The target was an ATP-binding protein from a Bacteroidota bacterium.

Target sequence: MLTMDKKELTIVNDIARLRELQAFVEEAADAWELSMKVSMNINLVLEEIISNIIFYGYEDDSVHEIRIDLMKADDEVKIIITDDAAIFDILAAEDFAGNEKAAEDRKIGGLGIHFVKTLMDKVEYRRENEQNILSLIKKI

Starting binder sequence: NDDDDDDEYEIRLHRFKKSMRIIMYYAVINHMDDDDDDNLKAYRLMLKYLKSDDPEELYSLGDKIIALFEKYPDMEPLIDSYRNSKEKFKQ

Predicted starting complex, target first:
Amino acid sequence: MLTMDKKELTIVNDIARLRELQAFVEEAADAWELSMKVSMNINLVLEEIISNIIFYGYEDDSVHEIRIDLMKADDEVKIIITDDAAIFDILAAEDFAGNEKAAEDRKIGGLGIHFVKTLMDKVEYRRENEQNILSLIKKI
Amino acid sequence: NDDDDDDEYEIRLHRFKKSMRIIMYYAVINHMDDDDDDNLKAYRLMLKYLKSDDPEELYSLGDKIIALFEKYPDMEPLIDSYRNSKEKFKQ
Repeated sequence: MLTMDKKELTIVNDIARLRELQAFVEEAADAWELSMKVSMNINLVLEEIISNIIFYGYEDDSVHEIRIDLMKADDEVKIIITDDAAIFDILAAEDFAGNEKAAEDRKIGGLGIHFVKTLMDKVEYRRENEQNILSLIKKI
Repeated sequence: NDDDDDDEYEIRLHRFKKSMRIIMYYAVINHMDDDDDDNLKAYRLMLKYLKSDDPEELYSLGDKIIALFEKYPDMEPLIDSYRNSKEKFKQ
């Protein structure tokens, strides 16, 4: 029998839905009694990744869904983000720290991606079935 | 068209809150390695900030967060950038 706790959220690609994301993480942090440090790291990372998907992941104006899975084990939280946006491998992205020639929104996004890689203990990316699947682990 | 006005506010709010998130990223990585009492206080303020959409609350919480980190000279450019973003958002 699976003993890992799981919480899941699906939001549409709309900046206003970041409020739902915040409520979702707060609920998980309370239920799992996550430390404020772990909660802060998860909040910062999810807002960065999800806002980048919303702002830069889609070329059209149609509605798209982003799925967030949070899973708690004894010594870690695993995060899986699934979207159908354009291919984006965060592990292949160059470190944009100090790149002052990038467009301002893309420059800010590049800095945030660096922070995601720094704050998480493990980051894995794959593309399957026309979806980006990003897996993150934070040790607790 | 009324939806467009709400979207513009949401984008402006997100950009303003992003300026503080950059401070939070930098502080967490560079100045908050230990789990001492000052860092716990900072985490509480930061989590409240991320949860809030009330501008007056954001101004107050932001000032408290900055006060914890203005002692670090390397954060001065980020704090200055936040202050400019705050004035821009108020316009």

Every structure and every effect on binding described here was computed, and none was measured.

The first mutant carried H14F and L47V. In the binder's first helix, H14 lay against the target's I15 and F55, while L47 in the second helix touched the target's M36, S39 and M40. Predicted affinity was essentially unchanged, so the starting design remained the current lead. The phenylalanine also reached the target's L18 and S51, but the shorter valine kept only M40. A gain and a loss may have cancelled.

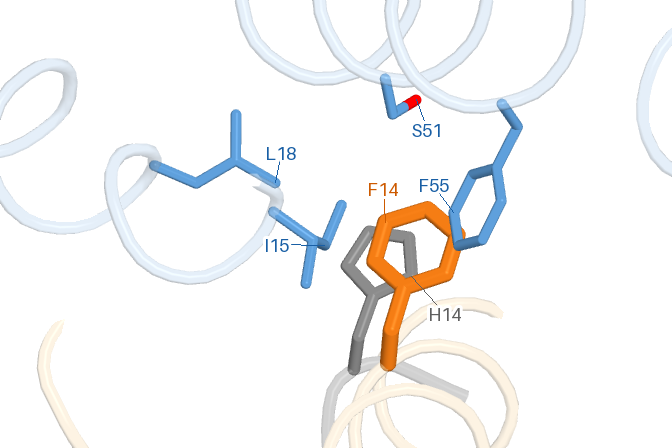
H14F beside target residues I15, L18, S51 and F55, with the old side chain gray, the new one orange and the target's residues blue. Dashes in these pictures mark polar contacts in a single prediction; some don't hold up in repeat predictions, and the text doesn't count them.

R15K and K18M altered two first-helix residues, of which R15 had no stable partner and K18 grazed the target's E48. The calculation was indifferent to the pair. The new lysine remained unengaged, and the methionine found the target's I108, apparently too small a gain to matter.

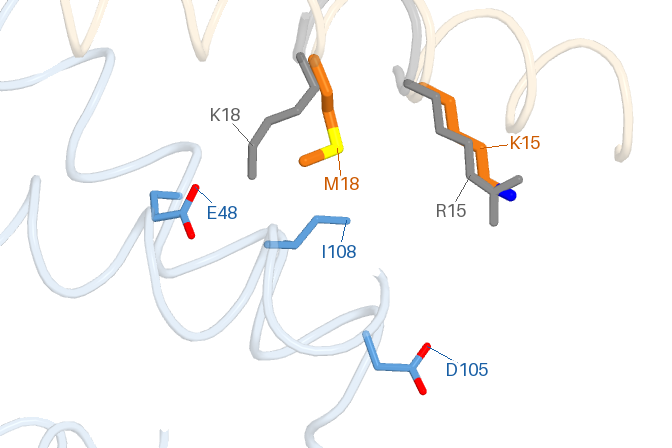
K18M and R15K with target residues E48, D105 and I108.

L40A and L50K came next, in the second helix. L40 rested on the target's M36, and L50 met the target's M40 and N43 while its backbone hydrogen-bonded to Q22. The modelled interface neither improved nor deteriorated. Alanine nearly lost M36, whereas the long lysine kept the leucine's partners, added packing with the target's Q22 and L44, and formed a salt bridge to E47. Burying a charge costs hydration, which may have offset that bridge.

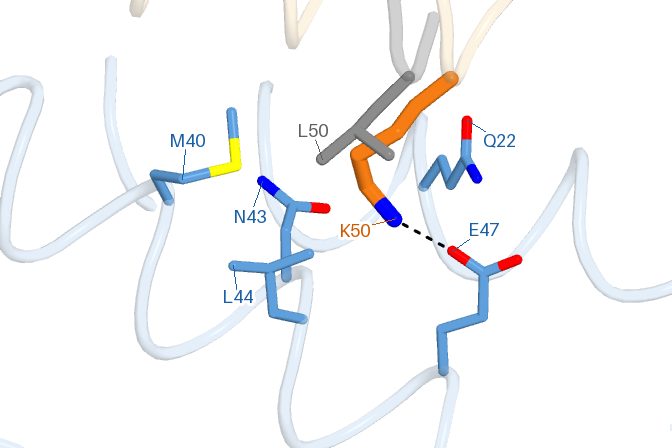
L50K with target residues Q22, M40, N43, L44 and E47.

Another mutant combined I22L with L47F. The binder's I22 had no lasting contact, and its L47 sat on the target's M36, S39 and M40. Predicted affinity rose, and this became the current lead. L22 now reached the target's F115, and F47 covered the same three residues as before. Leucine branches farther from the backbone than isoleucine and suits a helix well, while an aromatic ring offers methionines a broad surface. Either replacement could have helped.

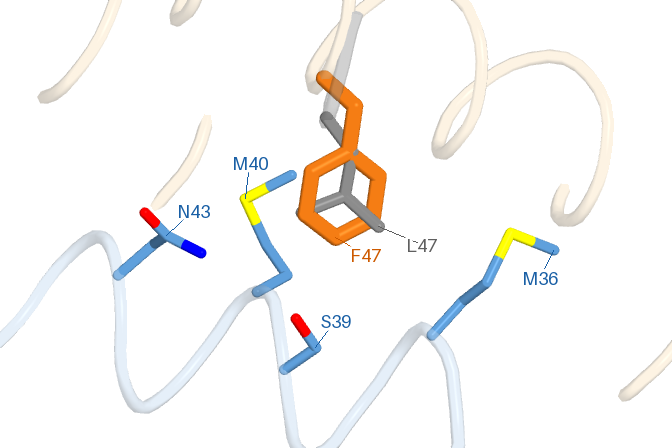
L47F with target residues M36, S39, M40 and N43.

Y43L and K51N were then tried. The binder's Y43 lay across the target's M36, K37 and M40, and its K51 formed a salt bridge with the target's E26. This mutant was predicted to bind about as well as the current lead. Leucine retained all three partners, and asparagine hydrogen-bonded to the glutamate. Neither the ring nor the charge seemed essential when a similar interaction took its place.

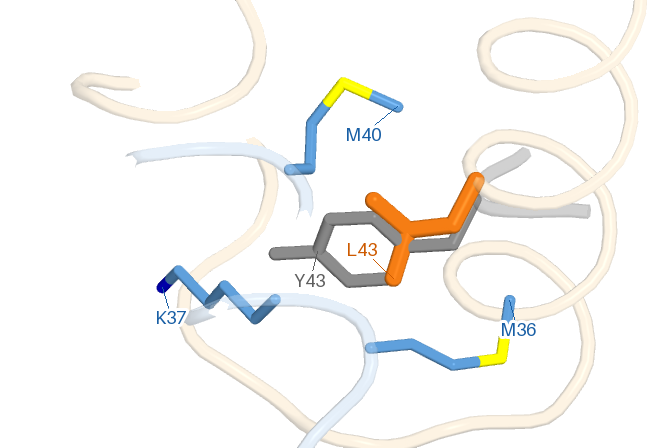
Y43L with target residues M36, K37 and M40.

L40D and F47L both concerned binder residues touching the target's M36, with F47 also on S39 and M40. Predicted affinity held steady. Both new side chains kept those contacts, and the binder's loop residue D34 gained a salt bridge to the target's K37. Since position 47 could revert without evident cost, I22L may have mattered more in the earlier gain, although the accompanying L40D clouded the comparison.

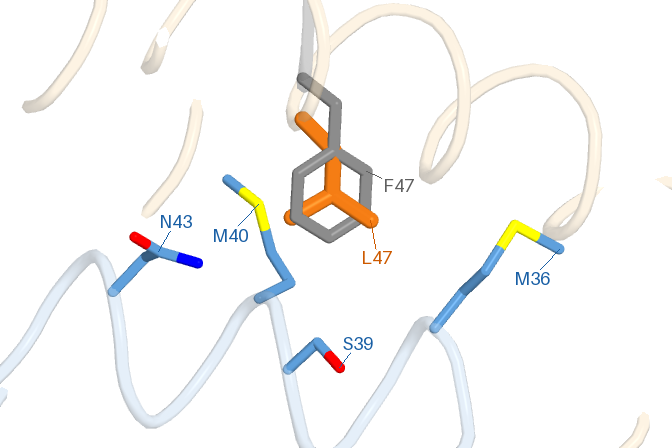
F47L with target residues M36, S39, M40 and N43.

I29T and L50V shortened two hydrophobic side chains. I29, in the first helix, touched the target's F115, T118 and L119, while L50 leaned on the target's M40. The calculation showed no real preference. Threonine kept only F115, and valine exchanged M40 for the target's Q22. The contacts did not explain why losing this packing cost so little.

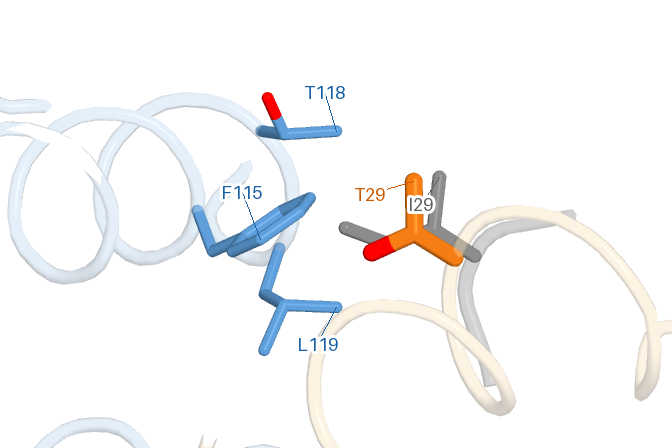
I29T with target residues F115, T118 and L119.

D33L and L78M involved a binder loop residue that brushed the target's K37 and a fourth-helix residue that brushed its L111. The predicted stability of the complex stayed much the same. L33 still only skimmed K37, and M78 skimmed the target's F115. Both probably sat too far out for the replacements to bury much surface.

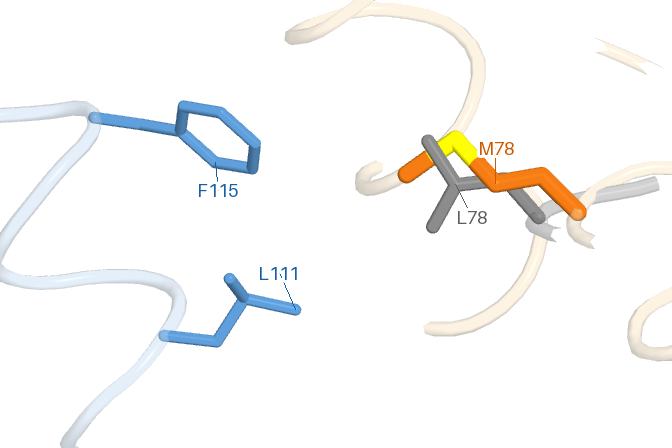
L78M with target residues L111 and F115.

In the mutant with M24R and F47E, the old residues were a first-helix methionine on the target's L44 and the phenylalanine on its M36, S39 and M40. The modelled interface deteriorated drastically. The binder could no longer be placed with confidence, so no new contacts could be read. Both replacements introduced charge against largely nonpolar surface, where little would repay the loss of surrounding water. That was the likely cause, though the blame could not be divided between them.

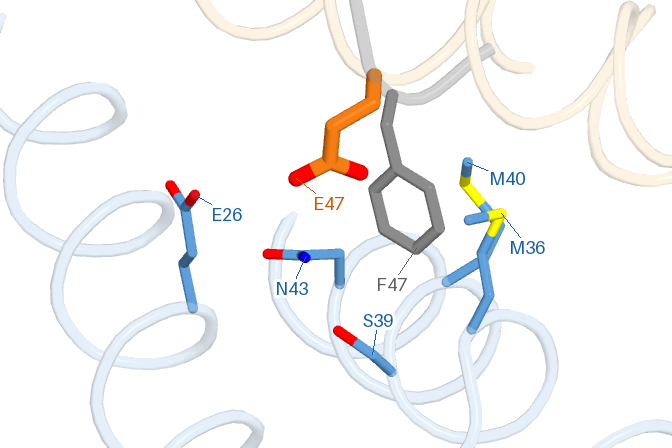
F47E with target residues E26, M36, S39, M40 and N43.

E10D and L40M were conservative replacements. The binder's E10 made only glancing contact with the target's I15, and its L40 touched M36. Predicted affinity hardly moved. Aspartate grazed the target's I15 and F55, and methionine stayed on M36, so similar chemistry appeared to do a similar job.

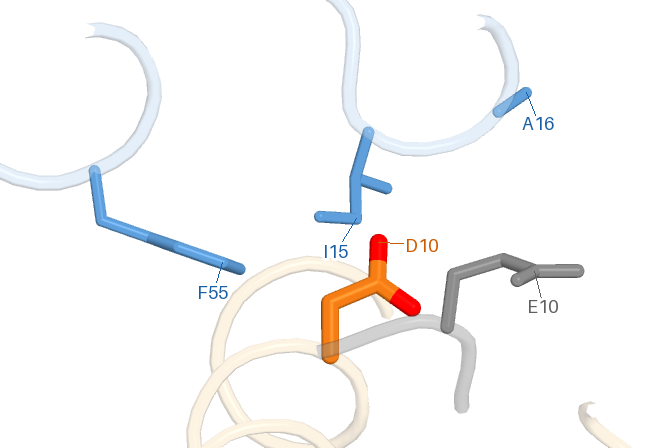
E10D with target residues I15, A16 and F55.

Y26E was paired with M32L. Y26, in the first helix, had no consistent partner, and M32, in the following loop, just reached the target's K37. The pair was predicted to stabilize the complex and was carried forward into the current lead. The new glutamate only brushed the target's F115, and leucine remained at the fringe of K37. Nearby, the binder's Y25 regained the target's L119 but lost a hydrogen bond to E48. Those shifts had also appeared in neutral mutants, so the contacts left the gain unexplained.

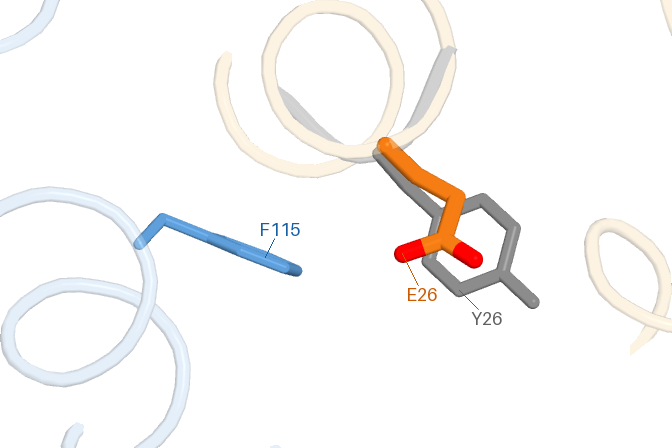
Y26E with target residue F115.

L22V and K51L followed, replacing the binder's leucine on the target's F115 and its lysine paired with the target's E26. Predicted affinity fell. Valine made no steady contact, and L51 settled against the target's Q22 with nothing to offer the glutamate. The binder's E10 also lost a salt bridge to the target's R19. Shorter reach at position 22, lost polarity at position 51, or both could account for the decline.

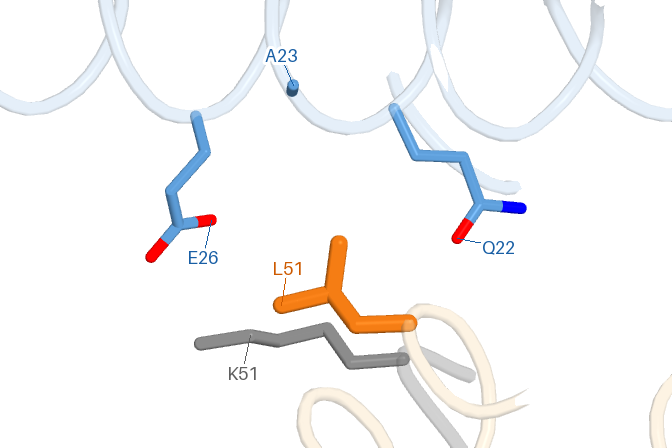
K51L with target residues Q22, A23 and E26.

K17R and Y43N changed an unengaged first-helix lysine and the tyrosine spanning the target's M36, K37 and M40. The calculation disfavored this mutant. Arginine formed a salt bridge with the target's E47, but asparagine held only M36. As leucine had been tolerated at position 43, the likelier problem was that a small polar side chain left the nonpolar patch poorly covered.

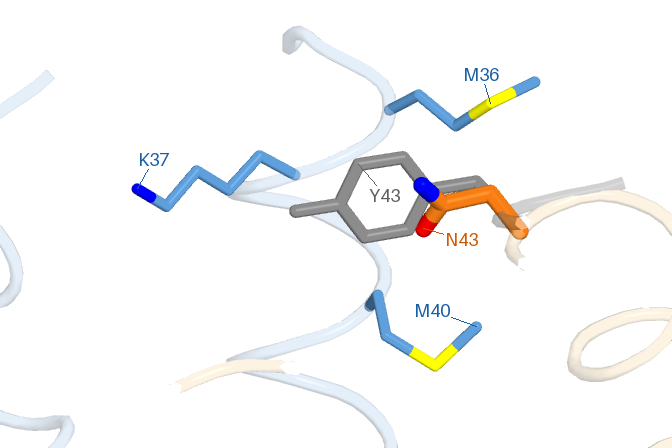
Y43N with target residues M36, K37 and M40.

Y25M and Y43F replaced two binder tyrosines. Y25 touched the target's L44, F115 and L119 and hydrogen-bonded to the L44 backbone, while Y43 covered M36, K37 and M40. The mutant was predicted to bind better and took over as the current lead. Methionine gave up the hydrogen bond but added the target's V116, and phenylalanine kept its three partners. The binder's H14 and R21 also gained contact with the target's S51, and the binder's E26 settled onto F115. A flexible methionine may have let the first helix seat more closely, though its effect was not isolated.

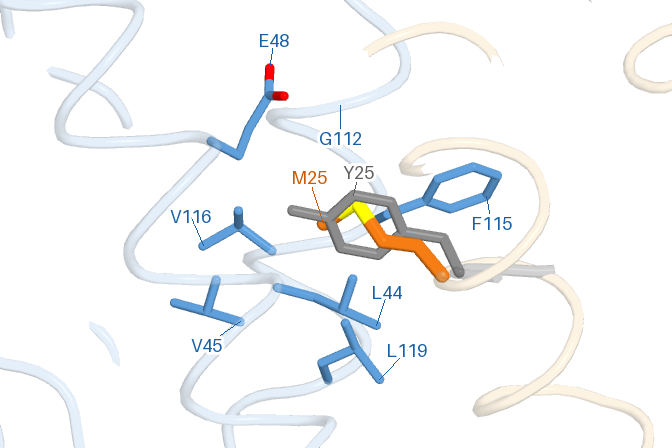
Y25M with target residues L44, V45, E48, G112, F115, V116 and L119.

E10M and K51N were tested together. The binder's E10 now rested on the target's I15, and its K51 still paired with the target's E26. The modelled interface was about as good as before. Methionine barely reached I15, while asparagine again supplied a hydrogen bond to the glutamate, suggesting that a neutral polar partner sufficed there.

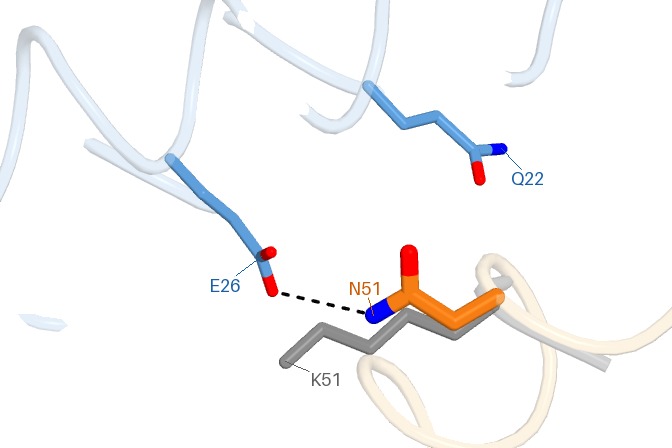
K51N with target residues Q22 and E26.

M25I and E26H altered neighbors in the first helix. M25 contacted the target's L44, F115, V116 and L119, and the binder's E26 lay against F115. These replacements were predicted to destabilize the complex. Isoleucine kept only L44 and F115, histidine had no steady partner, and the binder's H14 and R21 both left the target's S51. The rigid, branched isoleucine may have shifted the helix, or the glutamate may have been missed.

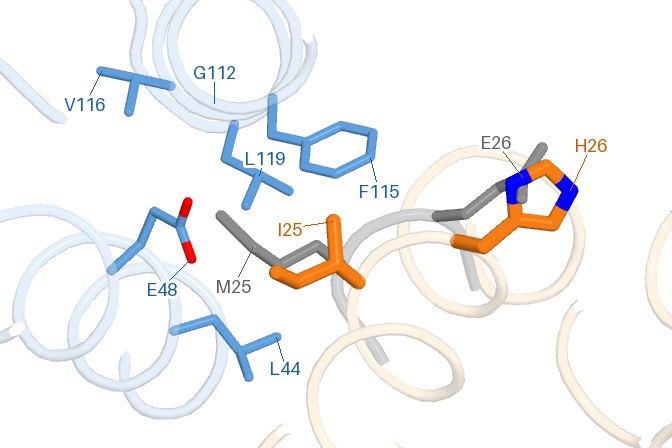
M25I and E26H with target residues L44, E48, G112, F115, V116 and L119.

L50Q and K51H changed adjacent residues in the second helix. L50 touched the target's M40 and L44 and bonded through its backbone to Q22, while K51 bridged to the target's E26. No clear change in affinity was predicted. Glutamine kept M40 and the backbone bond, which needs no particular side chain, and histidine hydrogen-bonded to the glutamate. Enough of both interactions evidently survived.

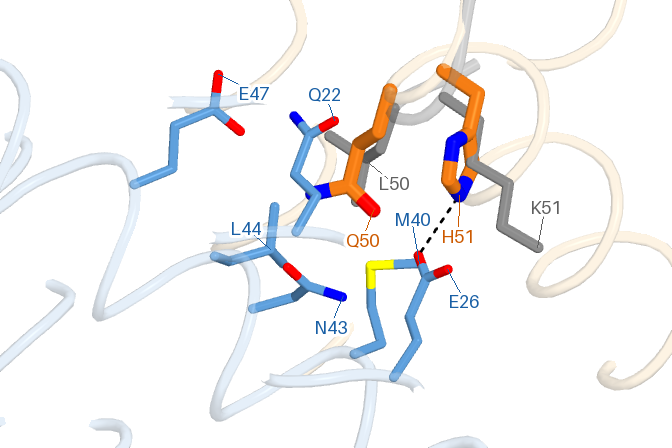
L50Q and K51H with target residues Q22, E26, M40, N43, L44 and E47.

M25S and D53A trimmed the binder's methionine among the target's L44, F115, V116 and L119, and a loop aspartate salt-bridged to the target's R19. The mutant was neither favored nor disfavored by the calculation. Serine kept only F115 and alanine lost R19, while the binder's L22 gained the target's I108. The contacts did not account for this tolerance. It argued against lost packing at position 25 as the whole explanation for the decline with M25I and E26H.

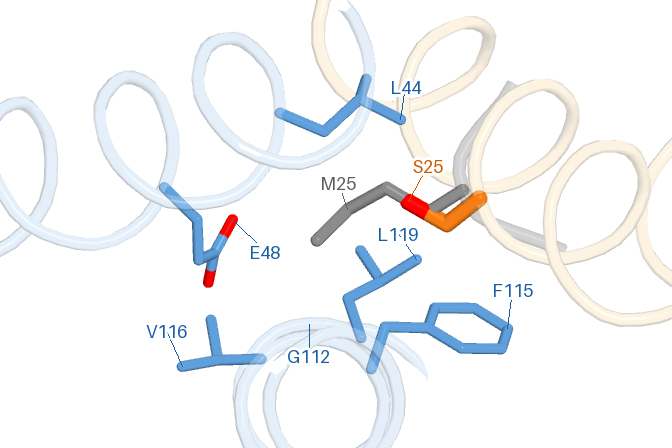
M25S with target residues L44, E48, G112, F115, V116 and L119.

K17R and F43Y replaced the binder's unengaged lysine and its phenylalanine on the target's M36, K37 and M40. Predicted affinity stayed level. Arginine again bridged to the target's E47, and tyrosine kept all three contacts. This pointed to Y43N as the cause of the earlier loss with K17R. It also hinted that Y25M had contributed more than Y43F to their joint gain.

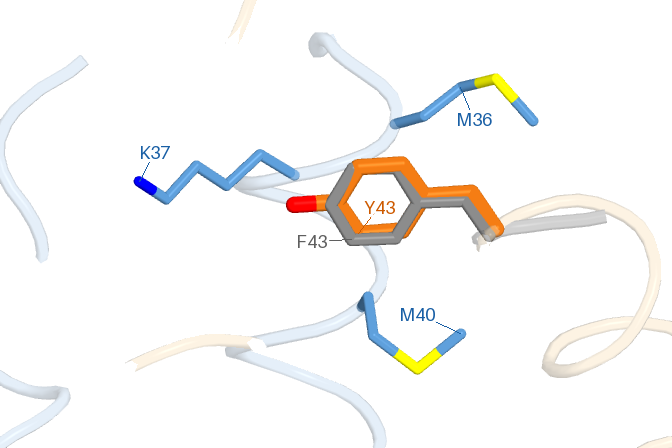
F43Y with target residues M36, K37 and M40.

The best design overall was the lead established by Y25M and Y43F, which also carried I22L, L47F, Y26E and M32L. It was predicted to bind far better than the starting design, with a confidently modelled interface.

Final binder sequence: NDDDDDDEYEIRLHRFKKSMRLIMMEAVINHLDDDDDDNLKAFRLMFKYLKSDDPEELYSLGDKIIALFEKYPDMEPLIDSYRNSKEKFKQ

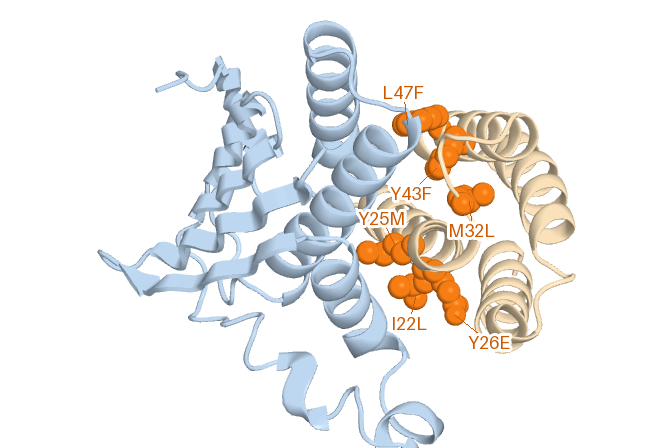
The whole final complex, with the target pale blue, the binder pale orange and the side chains that differ from the start shown as orange spheres.

Taken together, the predictions favored hydrophobic cover of two target patches. The patch around the target's M36 and M40 suited phenylalanine or leucine at binder positions 43 and 47, with tyrosine also accepted at 43. The patch formed by the target's L44, F115, V116 and L119 was met by the binder's L22, M24, M25 and I29. Leucine at 22 and methionine at 25 appeared in favored mutants, though serine at 25 and threonine at 29 were tolerated. Glutamate at binder position 26 and leucine at 32 were favored together, for unclear reasons.

Around these patches, the binder's R21 paired with the target's E47 and E48 but was never varied, and binder position 51 appeared to prefer a hydrogen-bond donor facing the target's E26. Binder positions 10, 40 and 50 were permissive, and extra salt bridges brought no evident predicted gain. The calculations argued most strongly against charging positions 24 and 47 together. They also discouraged a small polar residue at 43, valine at 22 combined with leucine at 51, and isoleucine at 25 combined with histidine at 26.